Interviewer: How does a binder grip a surface made mostly of loops, where exposed backbone needs hydrogen-bond partners and aromatic rings need cover? That is the problem at this site on peptide methionine sulfoxide reductase B3 from Arabidopsis thaliana.

The target sequence is: DSICLSSGVASTVAMAAPGSVQKGDEEWRAILSPEQFRILRQKGTEYPGTGEYVNFDKEGVYGCVGCNAPLYKSTTKFNAGCGWPAFFEGIPGAITRTTDPDGRRIEINCATCGGHLGHVFKGEGFATPTDERHCVNSVSLKFTPAASSL

The starting minibinder, of 93 residues, is: SPKKLEVTLKDGYIVFITKEKSDFNPNEENYVVYFKPEDPNKLQGFAVRIIDGKLRVMPTPGMEPPPGVDADEVAKEIFENEEIKKRIKEIFQ

Computed backbone of the complex, before any changes:
């Protein structure tokens, strides 16, 4: 497994092992805003069209707002018209998937800390390299710009 | 806040419609339709793609239509209604 991503520095990105960041709810509340906690830890959802990154187009990396693990490169972001940031591919090893209890949707989580990101959908025919739309809450993400975009 | 249009459906539900950006076809239109929430922590709704006049309902990460509501029928009621289409054009230009 890899350890970390550092934006603006030419370095090898390392990913932390799955589940390697574990904190209790009070520890998470100490570092997350109430809205970040509600979404990242309690599986909430932001209102459509309101998220910081819905129409955001800068080059860089989107990390987990809770543990800073890199999750998505800006090069995989596209505007799907769904009211949330959408990505067609996660950084390898960064995202885990869990079928919702009702069996209809697939939740996606930060592999490192288990934080709730949103859901992934397939088979929609977007003109992207994959058959997937990772539809992610902006509040779960923290953007780090690429050095060249500074 | 983003612009939104409020519409009362035939069955009495009140919905909000917002227009969303898409990267693909300049003739593609994208909207989110969400129901006026009775519980602000339980959003209900769906997204709609319109390509060359053809409607396609899309799932969203945190919303589903209310139980018993057919999203395809609601989308038709909204996006095939000439008066509502005129209001949409006026608001979202």
């Amino acid at each position: 497994d890899s350890i970390c991503l550092s934006s603006g520095v030419a370095s090898t990105v390392a990913m932390a092992a799955p589940g390697s960041v574990q904190k209790g709810d009070e520890e998470w509340r100490a570092i997350l805003s109430p809205e970040q906690f509600r979404i990242l830890r309690q599986k909430g959802t932001e209102y459509p069209g309101t998220g910081e990154y819905v129409n955001f187009d800068k080059e860089g990396v989107y990390g987990c707002v809770g543990c800073n693990a890199p999750l998505y490169k800006s090069t995989t972001k596209f505007n799907a018209g769904c009211g949330w940031p959408a990505f067609f591919e996660g950084i390898p090893g960064a995202i885990t998937r869990t079928t919702d209890p009702d069996g209809r949707r697939i939740e996606i989580n930060c592999a490192t800390c288990g934080g709730h990101l949103g859901h992934v959908f397939k088979g929609e025919g977007f003109a992207t390299p994959t058959d997937e739309r990772h539809c992610v809450n902006s509040v779960s993400l923290k953007f780090t710009p690429a050095a060249s975009s500074l | 806040s983003p612009k939104k249009l409020e519409v009362t459906l035939k069955d009495g539900y009140i919905v909000f419609i917002t227009k969303e950006k898409s990267d693909f076809n300049p003739n593609e239109e994208n909207y989110v339709v969400y129901f006026k929430p009775e519980d602000p922590n339980k959003l209900q709704g769906f997204a709609v793609r319109i390509i060359d006049g053809k409607l396609r309902v899309m799932p969203t990460p945190g919303m589903e239509p209310p139980p018993g509501v057919d999203a395809d029928e609601v989308a038709k009621e909204i996006f095939e209604n000439e008066e509502i289409k005129k209001r949409i054009k006026e608001i979202f230009q």

Designer: All the structures and binding outcomes here are computed, not measured. Each mutant is compared with the parent sequence, meaning the best design so far.

Interviewer: Would Leu43Ile/Pro59Gly bind less well than the starting design?

Designer: No, it is predicted to bind better, and becomes the parent sequence. In a binder loop, Ile43 keeps leucine's contact with target Tyr47 and adds Thr45. Gly59, also in a loop, gives up proline's contact with target Phe121 but retains the backbone hydrogen bond to Arg133. Either mutation could account for the gain.

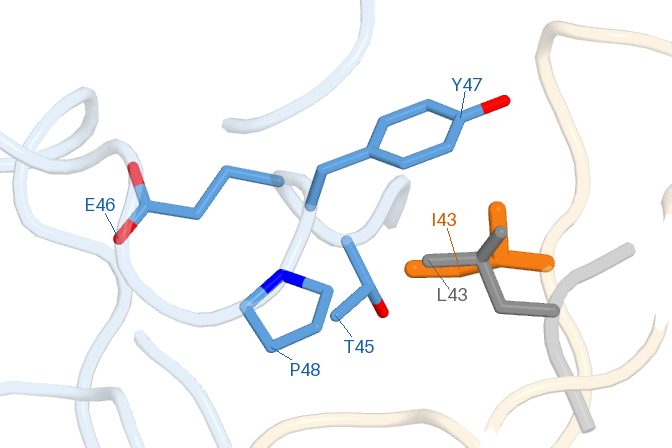
Leu43Ile beside target Thr45, Tyr47 and Pro48, with the old side chain gray, the new one orange and target residues blue. Each close-up shows one of several predicted models, with close polar atoms joined by dashes; some don't hold up in repeat predictions, and the text doesn't count them.

Interviewer: Imagine changing only Pro61Ala. How would affinity compare?

Designer: Predicted affinity is higher, so Ala61 is kept. This loop residue still touches target Trp84, Cys135 and Val136, loses Thr45, and adds a backbone-to-backbone hydrogen bond with His119. A small side chain without proline's ring may let the loop settle more comfortably.

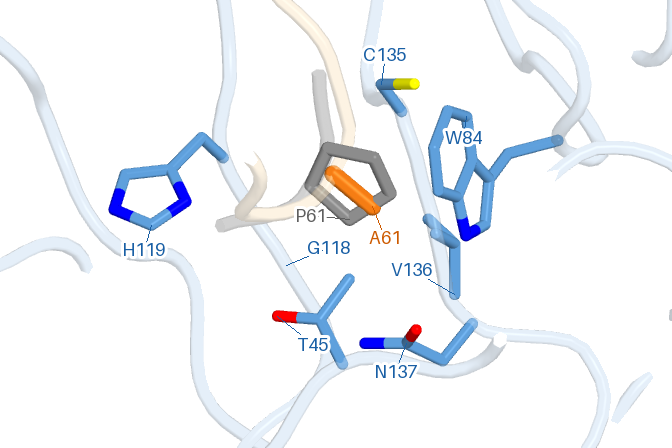
Pro61Ala among target Trp84, His119, Cys135 and Val136.

Interviewer: Would Pro2Leu/Asp72Glu bind better or worse?

Designer: Neither; the prediction is about the same, and the parent sequence stays. Binder positions 2, in a loop, and 72, in a helix, make no lasting target contact before or after.

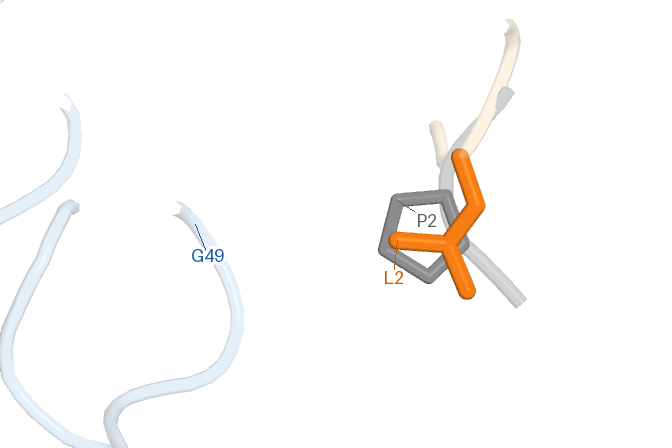
Pro2Leu near target Gly49.

Interviewer: Summarise the binding consequence of Phe24Leu/Ala61Pro.

Designer: Reduced binding is predicted. In its loop, Phe24 lies against target Phe78, Phe126, Ala127 and Thr128, whereas Leu24 touches Asn79 and Phe126. Pro61 regains target Thr45 and keeps the His119 bonds. Proline is the likelier culprit, since it reverses the previous gain.

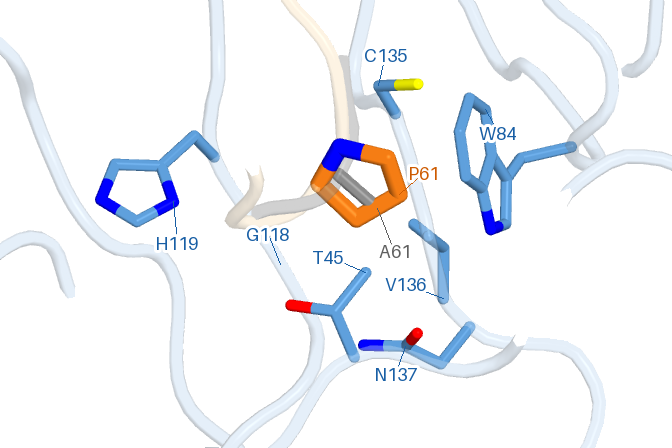
Ala61Pro among target Thr45, Trp84, His119 and Cys135.

Interviewer: Would Glu20Gln/Lys36Pro bind less well than the parent sequence?

Designer: Yes, less well, as modelled. Strand residue 20 still rests on target Gly81 and Gly83, and loop residue 36 has no stable target contact either way. Binder Lys21, Ser22 and Asp23 lose hydrogen bonds to the target backbone at Gly81 and Asn79, but neither mutation can be singled out.

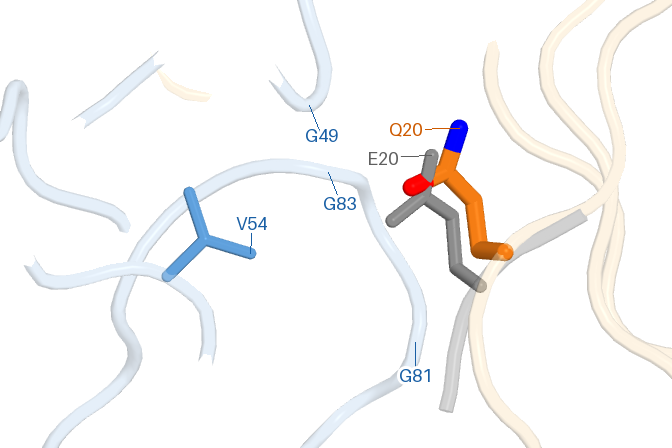
Glu20Gln beside target Gly81 and Gly83.

Interviewer: Picture the parent sequence with Ala47Ile/Ala61Ile. How would affinity compare?

Designer: Predicted affinity is far lower. Strand residue 47 still touches target Cys82, but the binder shifts position. Ile61 keeps target Trp84 while trading His119, Cys135 and Val136 for Pro48 and Cys82. Branched bulk at one or both positions may prevent the earlier fit.

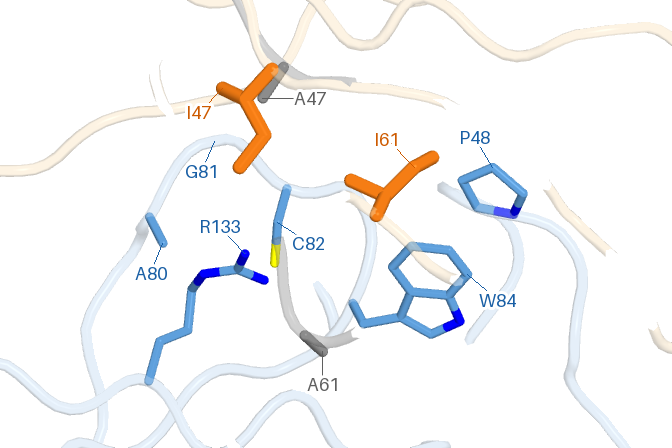
Ala47Ile/Ala61Ile near target Pro48, Cys82 and Trp84, with the old binder overlaid on the new pose.

Interviewer: Would Phe24Met/Ala47Tyr bind better or worse?

Designer: About the same, by prediction, so neither is kept. Met24 preserves phenylalanine's contacts except target Thr128. Tyr47 reaches beyond target Cys82 to Gly81 and Arg133, and hydrogen-bonds to Ala80's backbone. These gains may offset bonds lost by binder Lys21 and Asp23.

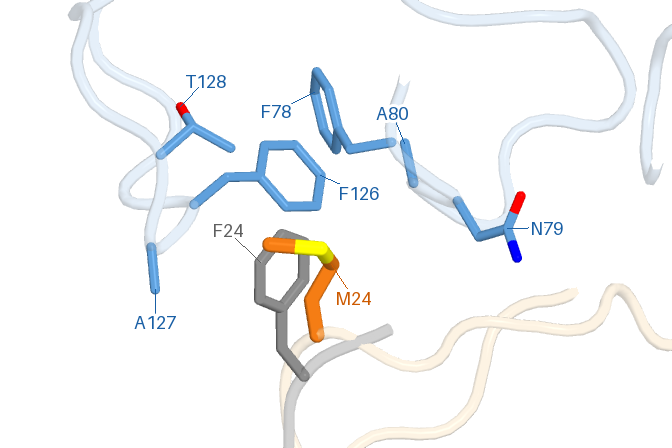
Phe24Met beside target Phe78, Phe126, Ala127 and Thr128.

Interviewer: Sum up the effect of Asn41Ala/Arg56Asn.

Designer: Binding is expected to weaken. Loop residue 41 keeps its backbone bond to target Arg38 but no longer packs against it. On a binder strand, Asn56 loses arginine's hydrogen bond to the backbone of target Glu124. Both replacements are shorter and probably lack the reach.

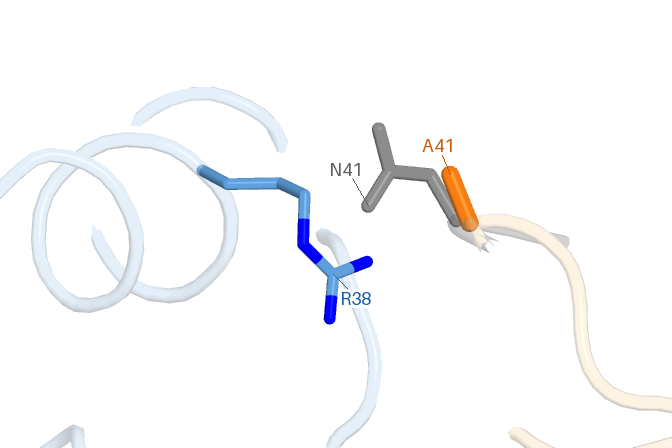
Asn41Ala beside target Arg38.

Interviewer: Would Glu20Gln/Ala61Pro bind less well?

Designer: Yes, far less well in the prediction. Gln20 keeps the contacts with target Gly81 and Gly83. Pro61 adds target Thr45 but loses the backbone-to-backbone bond with His119, while binder Ser22 and Asp23 lose bonds to target Asn79. The mutations may carry separate costs that add up.

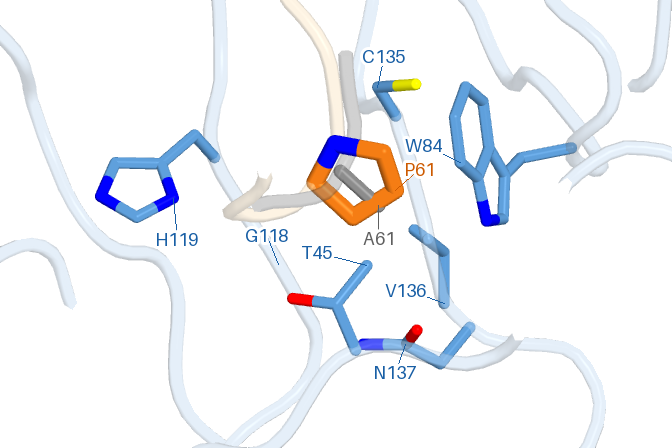
Ala61Pro with target Thr45, Trp84 and His119.

Interviewer: Suppose the only difference is Phe24Leu/Tyr34Trp. What happens to affinity?

Designer: Computed affinity is roughly unchanged, and the parent sequence stands. Leu24 holds target Phe78 and Phe126 but releases Ala127 and Thr128. Strand residue Trp34 covers target Tyr47 and Pro48, as tyrosine does. Binder Lys21 and Asp23 lose backbone bonds here too, so that loss alone does not explain the weaker mutants.

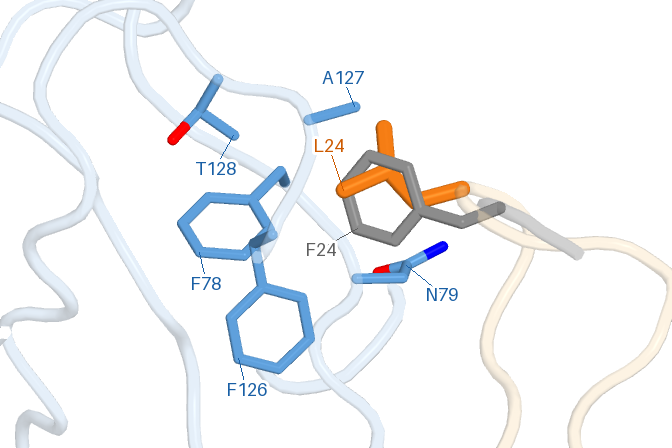
Phe24Leu beside target Phe78 and Phe126.

Interviewer: Would Phe24Asn/Val32Ile bind better or worse?

Designer: Neither; predicted binding is similar, and nothing carries forward. Of phenylalanine's target partners, Asn24 keeps only Phe126, but its amide bonds to Asn79's backbone, perhaps in compensation. Strand residue 32 touches target Pro48 with either branched side chain.

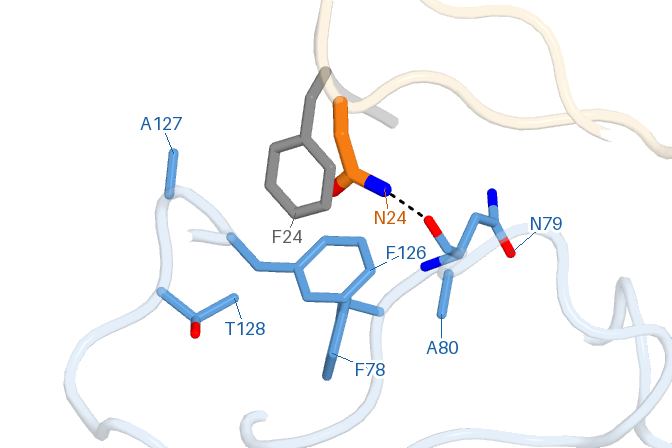
Phe24Asn beside target Asn79 and Phe126.

Interviewer: Summarise what Pro40Glu/Ala61Pro does to binding.

Designer: It reduces predicted binding. Loop residue 40 keeps its backbone bond to target Tyr47. Pro61 retains the bonds to target His119 and adds Thr45 and Asn137. These local contacts do not explain the drop, though it matches proline's earlier showing at 61.

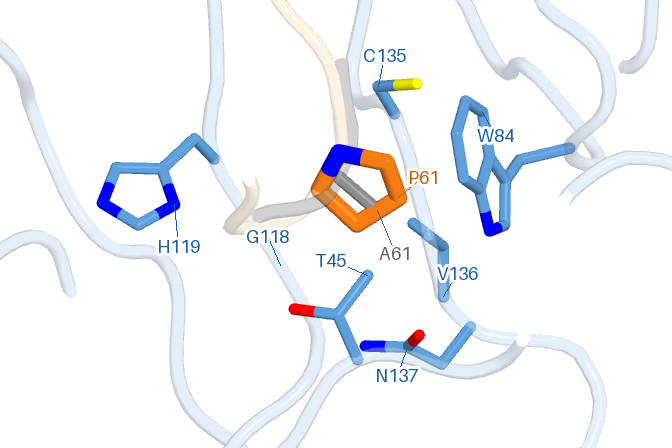
Ala61Pro near target Thr45, His119 and Asn137.

Interviewer: Would Gln44Ser bind less well?

Designer: No, about as well, as modelled, and it is not adopted. Neither side chain at this loop position steadily engages the target. Binder Ile43 loses its contact with target Pro48 at no evident cost.

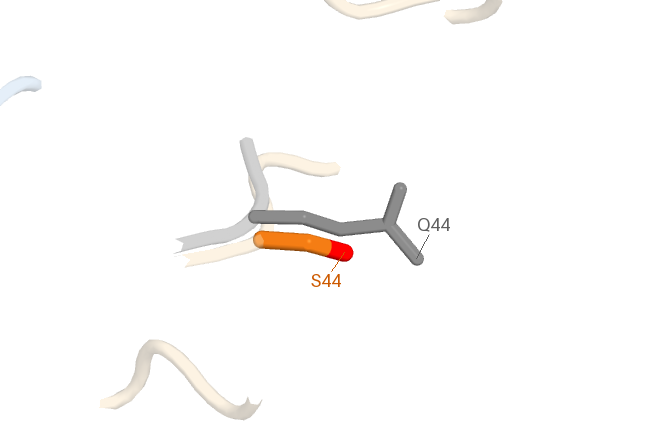
Gln44Ser, with no target residue close enough to draw.

Interviewer: Imagine a version with Arg49Glu/Met58Tyr. How would affinity compare?

Designer: It is predicted to be far lower. Both are strand positions. Arg49 bonds to the backbone of target Glu124 and leans on Phe126; Glu49 does neither, and Glu124 might repel it. Tyr58 exchanges methionine's packing against target Cys82 and Phe126 for hydrogen bonds to the Ala80 and Gly81 backbone. Uncovering Phe126 may be a shared cost.

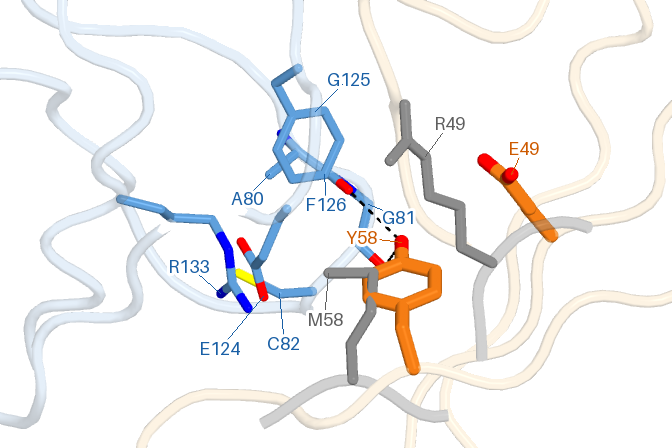
Arg49Glu/Met58Tyr among target Ala80, Gly81, Cys82, Glu124 and Phe126.

Interviewer: Would Asp39Glu/Gly59Pro bind better or worse?

Designer: Far worse, by prediction. Loop residue 39 has no persistent target contact in either form. Pro59 regains target Phe121 and keeps the Arg133 bond, but binder Asn41 and Gly62 lose backbone bonds to target Arg38 and Arg105, respectively. Glycine's flexibility may matter more than proline's packing, though no mutant isolates it.

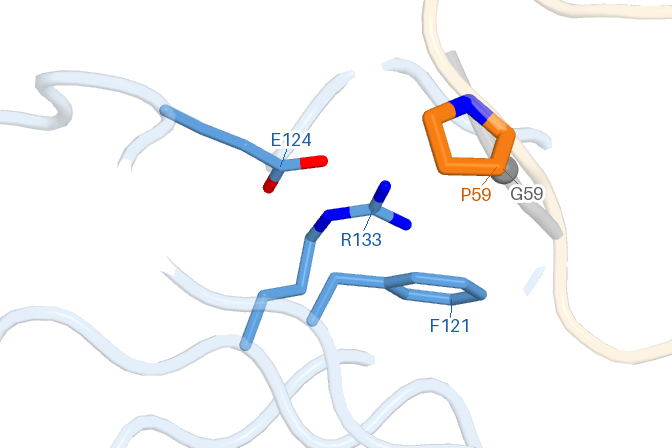
Gly59Pro near target Phe121, Glu124 and Arg133.

Interviewer: Sum up the consequence of Pro2Leu/Thr18Ile.

Designer: Predicted binding is slightly enhanced, and this becomes the parent sequence. Neither old residue steadily touches the target. Now Leu2 meets target Gly49 and strand residue Ile18 meets Pro48, plausibly extending the nonpolar interface. Leu2 brings no gain alongside Asp72Glu, so Ile18 or the pairing may be responsible.

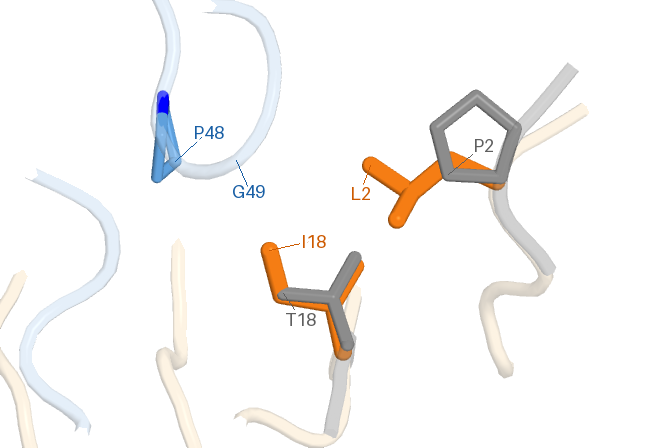
Pro2Leu/Thr18Ile beside target Pro48 and Gly49.

Interviewer: Would Tyr31Asn bind less well than that parent sequence?

Designer: Yes, it is predicted to bind far less well. Strand residue Tyr31 only grazes target Gly81, yet with asparagine the binder cannot be placed reliably. The contacts do not explain this; perhaps the ring supports the binder's own fold.

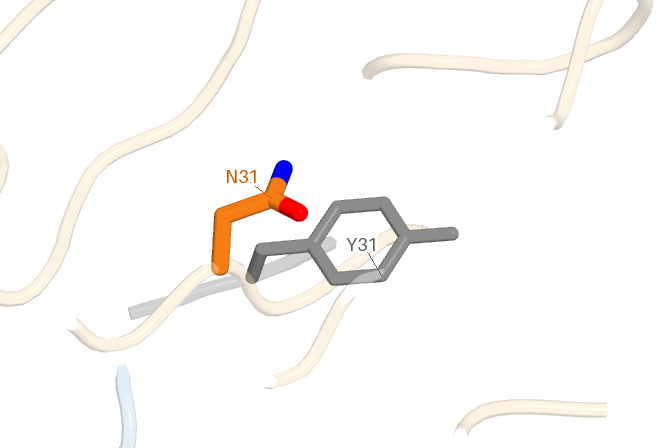
Tyr31Asn, with no target residue near enough to show.

Interviewer: Picture Glu20Tyr/Ala61Ile. How would affinity compare?

Designer: Computed affinity is far lower. Tyr20 keeps target Gly81 and Gly83, adds Cys82, and bonds to Gly49's backbone. Ile61 adds target Gly118, Val136 and Asn137 but loses the backbone-to-backbone bond with His119. Crowding at 61 is plausible, although Tyr20 may share the blame.

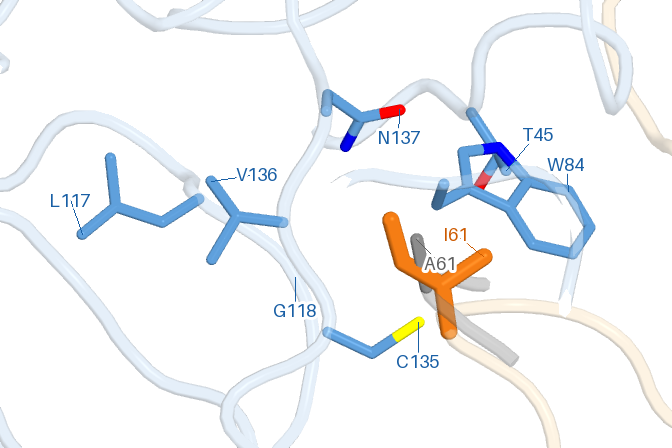
Ala61Ile among target Trp84, Gly118, Cys135, Val136 and Asn137.

Interviewer: Which design comes out best overall?

Designer: The one carrying Pro2Leu/Thr18Ile/Leu43Ile/Pro59Gly/Pro61Ala. It is predicted to bind far better than the start, with a confidently modelled interface.

Its sequence is: SLKKLEVTLKDGYIVFIIKEKSDFNPNEENYVVYFKPEDPNKIQGFAVRIIDGKLRVMGTAGMEPPPGVDADEVAKEIFENEEIKKRIKEIFQ

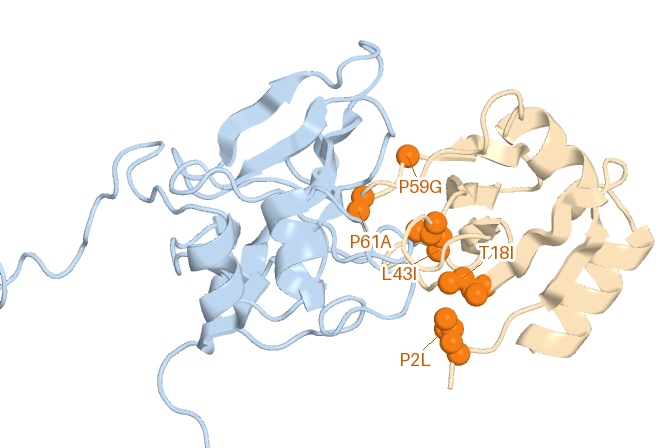
The whole final complex, with the target pale blue, the binder pale orange and side chains that differ from the start as orange spheres.

Interviewer: What does this target want from a binder?

Designer: The predictions favor small residues in the binder loop at 59 to 61, whose backbone bonds to target Arg133 and His119. Ala61, against target Trp84 and Cys135, has the clearest support, while the case for Gly59 rests on paired mutations. They also favor nonpolar cover for target Tyr47 and Pro48, supplied by binder Ile18, Val32, Tyr34 and Ile43.

Near target Glu124 and Phe126, they favor keeping the long side chains of binder Arg49, Arg56 and Met58, again on paired evidence. Binder residues 20 to 23 follow the target loop around Asn79 and Gly81, and every mutant replacing Glu20 fares worse, though none changes it alone. Position 24 appears more tolerant.

The predictions argue against proline or isoleucine at 61, proline at 59, and asparagine in place of Tyr31. At this site, added contact seems worth little if it disturbs how the binder's backbone sits.